The binder covers a mostly helical surface of a DUF222 domain-containing protein from Microbacteriaceae, where leucine, alanine and tryptophan side chains lie among many arginines. It is an acidic, 88-residue minibinder with four helices.

Target sequence: MDDAGGTAGGDACEQLARVAERLAERTDEPHRFLRGLAWNCAGIRLDPRGLLDLARGGRNRFRGGGFRSEFDDGTTGQVRHFTGIAVAPVLIGESATRWAMRTVLRDPETSADHRLSIAALEFSAALREARIHPADAGAWIREHLATRAR

Starting binder sequence: NSDDEEELFEQIEELFDWVDNDGDDSYELYKDFNIDDDDDYDDSLSPSELAFVEILRKMKDAGYSKKDFIYAYALFMLNNDDDDDDDQ

Predicted structure:
């Protein structure tokens, strides 16, 4: 046991970025990348059970840390939240994803979770529309989500 | 909007097929996506997941609309939120 609380106790945003970088070495297809990211970061399974995992919100595999204050409400589920919302358009479509955000999650528009959801949808759309590539995803995550020094 | 309803319904039908085939859990699919060599893959369904699949099957047999399946999925989400102890 090398770390107190395991590897999830450190910089979860950096962990997310590193997973994205390693996954990009294995695929350059955006849908496969988003599925792989959600599987590795939130345990949303690649077979049809992923539909059920998405509904349950996934697993909290990388506990908090390293996110900008606008995405950080003191809880530890940011990676799970981000990757789940980012993959949802692939599994259920963007319209259904936005509908679920409004009617099921119902996060206030001023909340950290809502802002993180919007960032996840932007990330997802950018990949699916080829405005960024999987190889760019790690940099995107660090630029848009990671806390900045001072 | 009807494309998103069709997409969800197709995913539900794939879930039926997966269950009917005793969870064909091809590890070949996961090999391309695993970052670590630790393959802690669980190929089972929980009791709540099994119950939900059964409800969806009864709805399909009764001829429920694709929109009804979307509502059922939303209810599953509401009834299964917060499975860990994250604080708000």
């Amino acid at each position: 046991m090398d770390d107190a609380g395991g590897t999830a106790g450190g910089d979860a945003c950096e962990q997310l970025a590193r997973v994205a970088e390693r996954l990009a070495e294995r695929t350059d297809e955006p849908h496969r990348f988003l599925r792989g990211l959600a599987w590795n970061c939130a345990g949303i399974r690649l077979d049809p059970r992923g539909l059920l995992d998405l509904a349950r919100g996934g697993r909290n595999r990388f506990r908090g840390g390293g996110f900008r204050s606008e995405f950080d409400d003191g809880t530890t589920g940011q990676v799970r939240h981000f990757t789940g919302i980012a993959v949802a358009p692939v599994l259920i479509g963007e319209s259904a994803t936005r509908w679920a955000m409004r009617t099921v999650l119902r996060d206030p528009e001023t909340s950290a979770d809502h802002r993180l959801s919007i960032a996840a949808l932007e990330f997802s759309a950018a990949l699916r529309e080829a405005r960024i590539h999987p190889a760019d995803a790690g940099a995107w995550i660090r630029e848009h989500l990671a806390t900045r020094a001072r | 909007n009807s494309d998103d309803e069709e997409e969800l319904f197709e995913q539900i039908e794939e879930l039926f097929d997966w269950v009917d085939n005793d969870g064909d859990d091809s590890y070949e699919l996961y090999k391309d996506f695993n970052i670590d060599d630790d393959d802690d893959y669980d190929d089972s369904l929980s009791p709540s997941e099994l119950a939900f699949v059964e409800i969806l099957r009864k709805m399909k047999d009764a001829g429920y609309s694709k929109k009804d399946f979307i509502y059922a999925y939303a209810l599953f989400m509401l009834n299964n939120d917060d499975d860990d102890d994250d604080d708000q």

All structures and effects on binding described here come from computation, not from experiment. Each round makes its substitutions in the baseline, the best binder design up to that point.

## Round 1: D3E

Binder D3, near the start of helix 1, has no steady contact with the target. The predicted effect of D3E on binding is neutral, and the baseline stands. Glutamate finds no partner either, probably because it only extends the same charge a little farther into solvent.

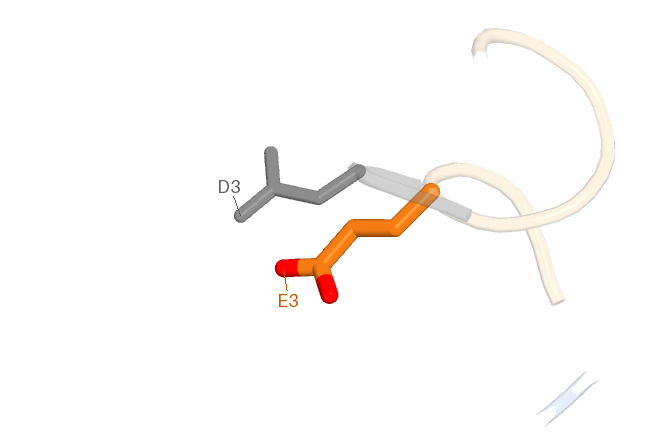
D3E, with the old side chain gray and the new one orange; target residues are blue in close-ups, but none is near enough to draw here. Each close-up shows one of several predicted models, with close polar atoms joined by dashes; the text follows the consensus of the predictions, so the two can differ.

## Round 2: W18I

Binder W18, in helix 1, lies against target D47, P48 and R49. W18I is predicted to impair binding severely and is dropped. The variant has no reliable bound pose from which to read contacts. A small, branched side chain presumably cannot cover the surface that the broad indole ring does.

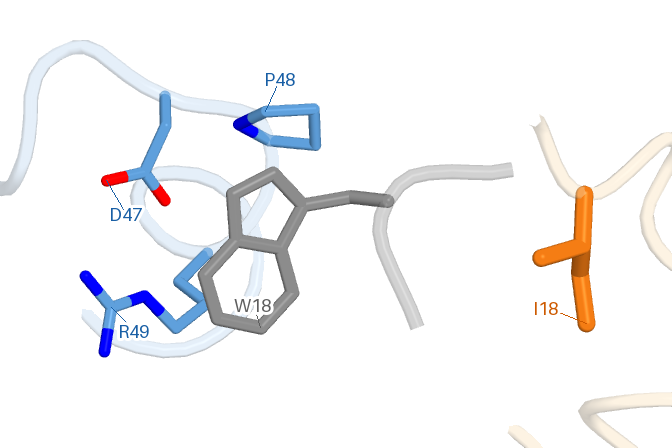
W18I laid onto the baseline pose, with target D47, P48 and R49.

## Round 3: N80V

Binder N80, at the end of helix 4, only grazes target R56. For N80V, the computed effect is neutral for binding, so asparagine stays. Valine does settle against R56, but contact with a flexible, charged side chain seems to be worth little here.

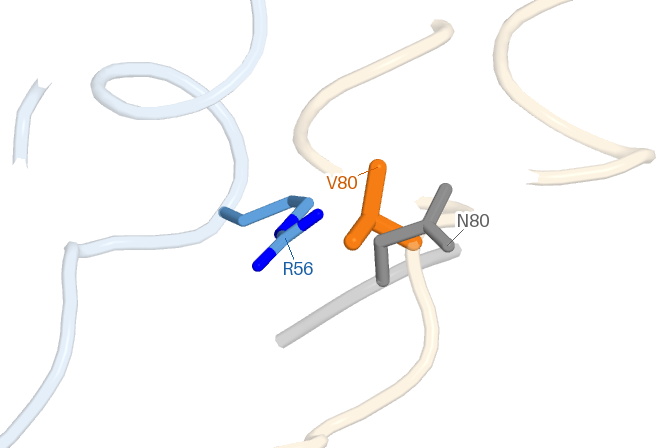
N80V beside target R56.

## Round 4: D4A

Binder D4, in helix 1, rests on target G93 and S95 and hydrogen-bonds to the side chain and backbone of S95. Looking at D4A, the predicted binding verdict is favorable, and it enters the baseline.

Alanine gives up those bonds and sits against target S95 and A96. Elsewhere, binder Y73 loses a hydrogen bond to the backbone of target A55. A methyl group may suit this close approach better than a carboxylate, whose hydrogen bonds may not repay the cost of shedding water.

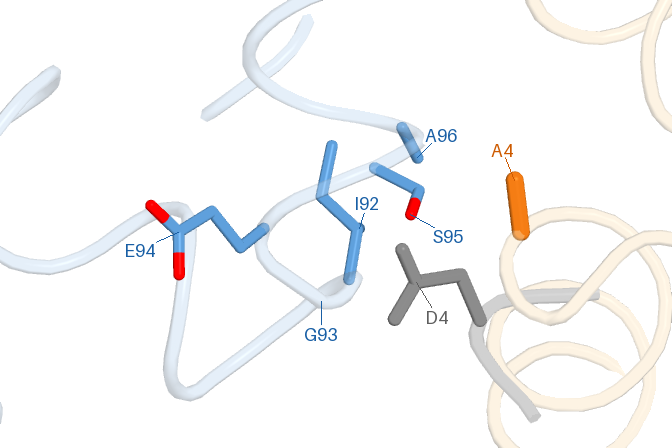
D4A with the target stretch from I92 to A96.

## Round 5: D42Y

Binder D42, in the loop after helix 2, hydrogen-bonds through its backbone to target R49. In terms of predicted binding, D42Y is neither a gain nor a loss, and it is not kept.

Tyrosine only brushes R49, and binder S44 also loses its backbone bond to that arginine. However, binder Y41 gains one and touches target W39, while binder D40 forms a salt bridge with target R59. The loop appears to trade contacts evenly.

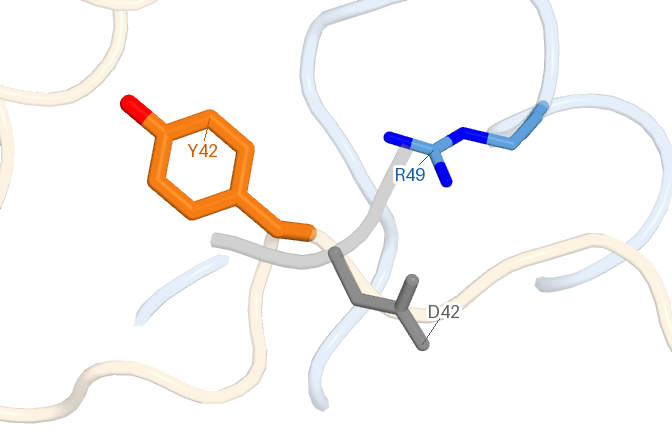
D42Y beside target R49.

## Round 6: Q11R+D86A

Binder Q11, in helix 1, lies against target L51 and L91, while binder D86, in the tail, skims target R63, T75 and T76. The predicted effect of Q11R+D86A on binding is strongly detrimental, and both are discarded.

No dependable pose emerges. Placing a charge against two leucines is a plausible cause, but neither substitution is tried alone, so the blame cannot be assigned.

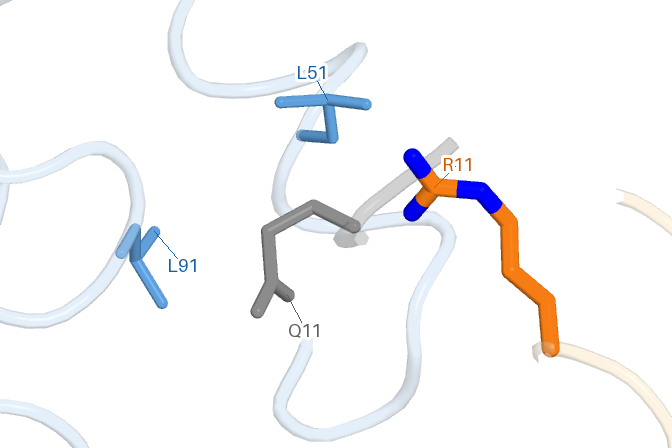
Q11R laid onto the baseline pose, with target L51 and L91.

## Round 7: D3A

Binder D3 now makes glancing contact with target S95. D3A is expected to make no real difference to binding, and the baseline is unchanged. Alanine touches S95 just as lightly. Together with D3E, this suggests that neither length nor charge matters much here.

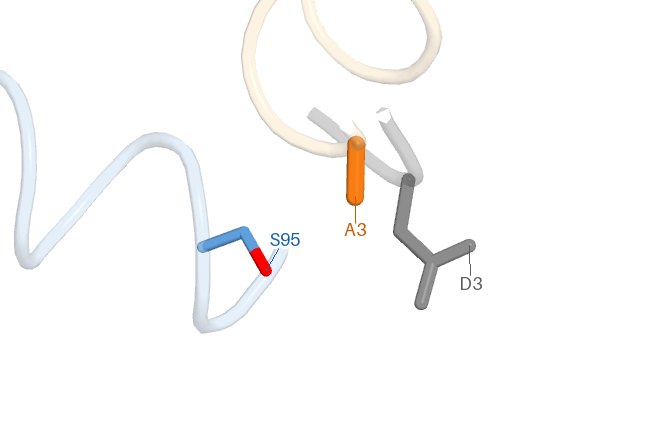
D3A beside target S95.

## Round 8: Y73F

Binder Y73, in helix 4, presses against target L51 and A55 and hydrogen-bonds to the L51 backbone. For Y73F, the computed effect is unfavorable for binding, so tyrosine stays. Phenylalanine keeps the packing but lacks the hydroxyl, which points to the lost hydrogen bond as the cause.

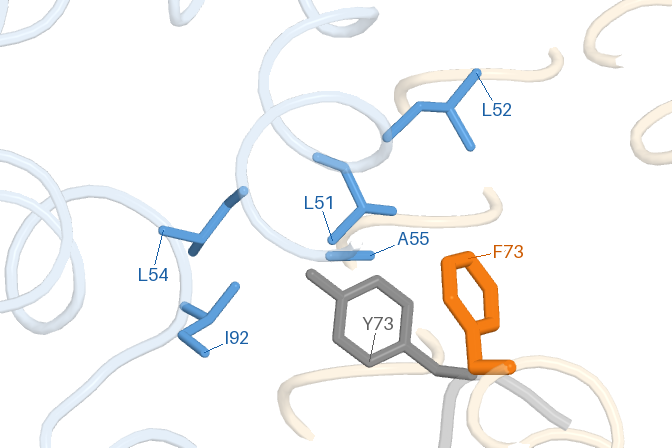
Y73F among target L51, L52, L54, A55 and I92.

## Round 9: D81R

Binder D81, just past helix 4, has no lasting contact with the target. For D81R, the predicted binding verdict is favorable, and it joins D4A in the baseline.

Arginine hydrogen-bonds to the backbone of target A55 and lies along target R56 and L105. Its reach and hydrogen-bond donors probably explain why a positive residue can help even on an arginine-rich target.

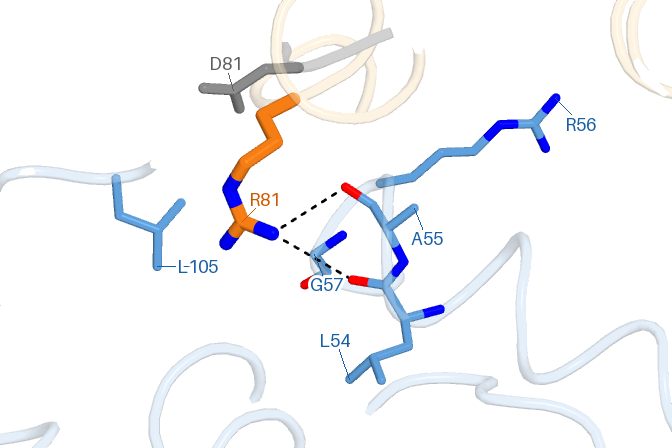
D81R with target L54, A55, R56, G57 and L105.

## Round 10: W18Y

Binder W18 still covers target D47, P48 and R49. In terms of predicted binding, W18Y is a large step backward from the baseline and is rejected. The variant cannot be placed with confidence. An aromatic ring alone seems insufficient, and as with isoleucine, the indole's size and shape may be what is missing.

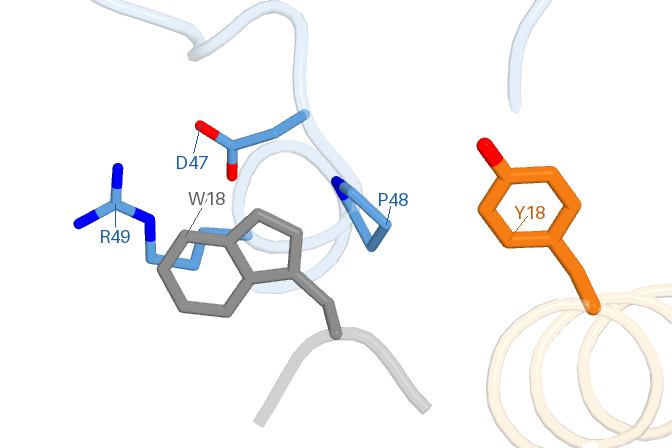
W18Y laid onto the baseline pose, with target D47, P48 and R49.

## Round 11: F33M+I70A

Binder loop residue F33 contacts target R32, G36 and L46, with a backbone hydrogen bond to target N40. Binder I70, in helix 4, rests on target W99. The predicted effect of F33M+I70A on binding is favorable, and both are carried forward.

Methionine keeps the contacts with target R32, G36 and N40, leaves L46, and adds R26 and T27, while alanine still meets W99. Binder L29 and Y30 shift their contacts toward target R32. Flexible methionine may fit better, or alanine may ease crowding, but their contributions cannot be separated.

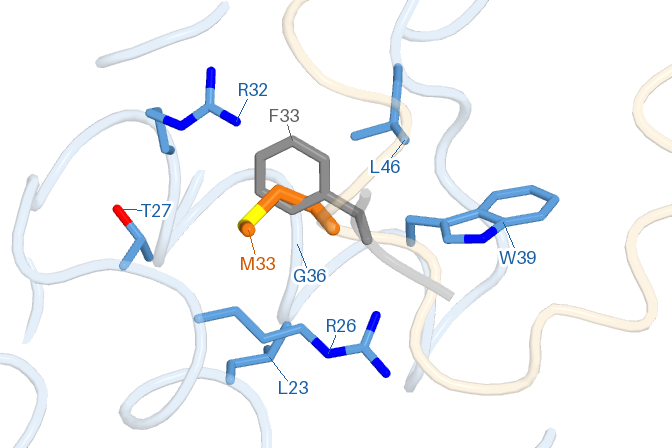
F33M with target L23, R26, T27, R32, G36, W39 and L46.

## Round 12: Y30D

Binder Y30, in helix 2, now lies against target R32, R35 and L46. By the prediction, Y30D impairs binding, and it is set aside. Aspartate forms a salt bridge with R32, but the ring's packing disappears, as does the backbone bond from binder L29 to R32. The charge pair apparently cannot replace a broad contact surface.

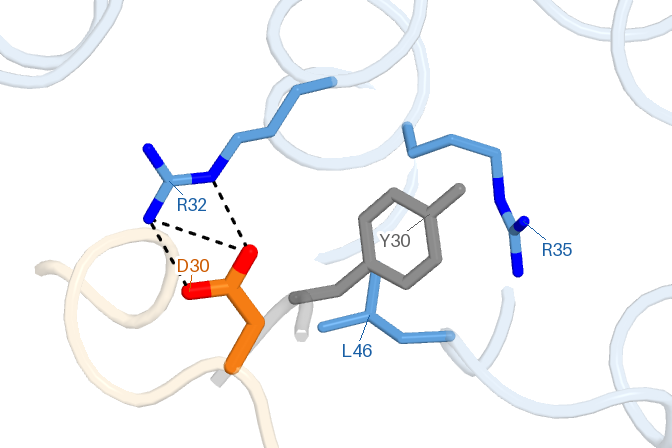
Y30D with target R32, R35 and L46.

## Round 13: E7A

Binder E7, in helix 1, contacts target G93 and S95 and hydrogen-bonds to the backbone of S95 and A96. For E7A, the computed effect is favorable for binding, and the baseline takes it on.

Alanine only grazes target I92. Farther away, binder L29 and Y30 leave target R32, with L29 meeting target L46 and D47, and Y30 meeting target W39. Alanine's own contacts do not explain the gain, though removing an acid near target E94 may help, as it may have with D4A.

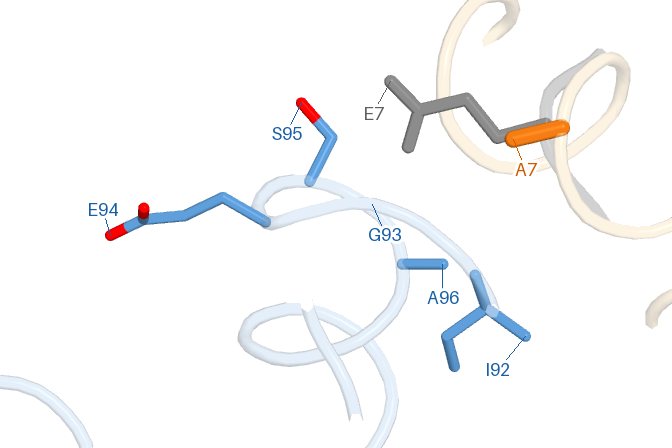
E7A with the target stretch from I92 to A96.

## Round 14: D85N

Binder D85, in the acidic tail, has no stable partner on the target. Looking at D85N, the predicted binding verdict is neutral, and aspartate remains. Asparagine is equally unengaged, so this charge probably contributes little.

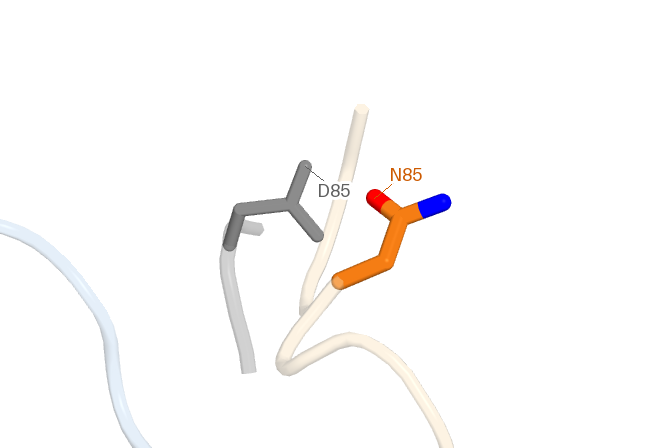
D85N, with the baseline laid onto the new pose and no target residue near enough to draw.

## Round 15: Y30V

Binder Y30 now sits against target W39 and L46, hydrogen-bonding to target D47 and the L46 backbone. In terms of predicted binding, Y30V is a step backward from the baseline and is not adopted. Valine retains only the packing against L46. Like aspartate, it is probably too short to span the surface that tyrosine reaches.

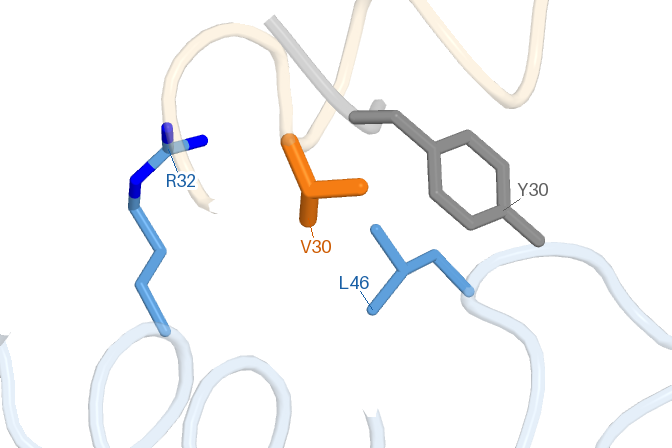
Y30V with target R32 and L46, the baseline laid onto the new pose.

## Round 16: W18D

Binder W18 remains seated on target D47, P48 and R49. The predicted effect of W18D on binding is severely detrimental, and tryptophan is retained. There is again no trustworthy pose. Aspartate could be repelled by D47, but loss of the indole is the likelier reason, since all three replacements share it.

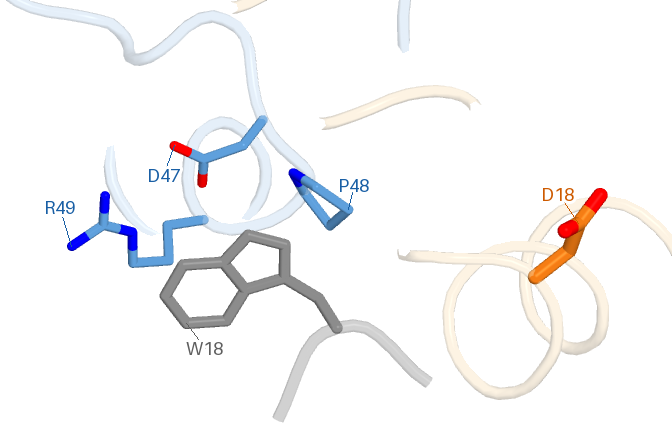
W18D laid onto the baseline pose, with target D47, P48 and R49.

## Round 17: Y41F

Binder loop residue Y41 lightly touches target D47 and R49. Y41F is expected to make little difference to binding and is left out. Phenylalanine has no steady contact, and binder D42 loses a salt bridge to target R49 while binder N34 gains a backbone bond to target R26. Unlike the hydroxyl of binder Y73, this one appears dispensable.

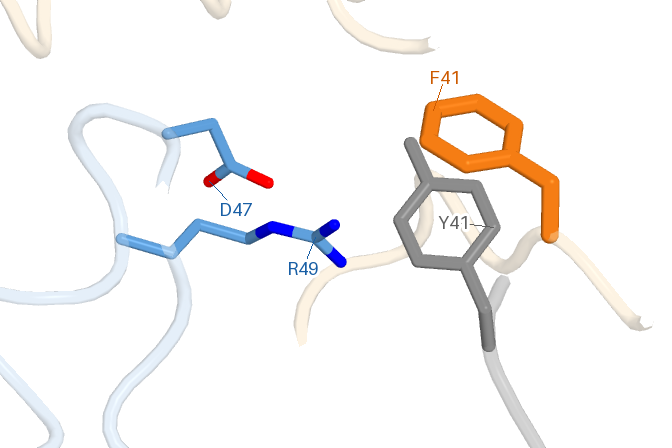
Y41F with target D47 and R49.

## The resulting design

The best design carries D4A+E7A+F33M+I70A+D81R. It is predicted to bind far better than the starting design, and its interface is modelled with confidence.

Final binder sequence: NSDAEEALFEQIEELFDWVDNDGDDSYELYKDMNIDDDDDYDDSLSPSELAFVEILRKMKDAGYSKKDFAYAYALFMLNNRDDDDDDQ

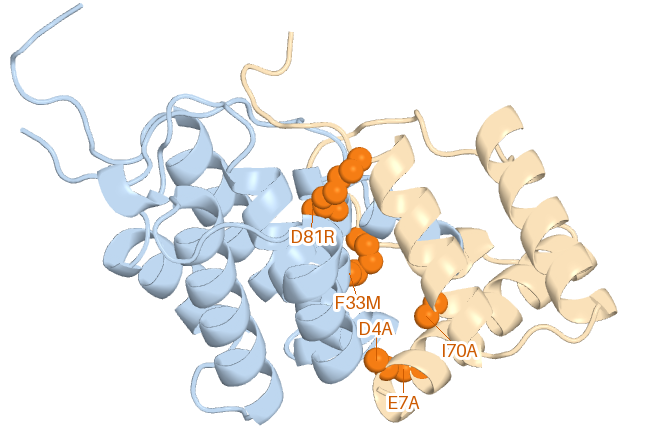
The final complex, with the target pale blue, the binder pale orange and the side chains that differ from the start as orange spheres.

## What this target wants

The predictions favor three aromatic anchors on the binder: tryptophan at 18 over target D47 to R49, tyrosine at 30 against target W39 and L46, and tyrosine at 73 bonding to the backbone of target L51. Binder L8, L15, F52, F76, M77 and L78 add nonpolar contacts around target L52, A55, I92 and V104, while binder D36, E49, D82 and D87 pair with target arginines, although no round tests these positions.

The predictions also favor alanine over acids at binder positions 4 and 7, arginine at 81 to reach the target backbone, and methionine at 33 together with alanine at 70. The substitutions tried at 3, 41, 42, 80 and 85 matter little. The changes to avoid, by these predictions, are shrinking binder W18 or Y30, removing the Y73 hydroxyl, and combining Q11R with D86A.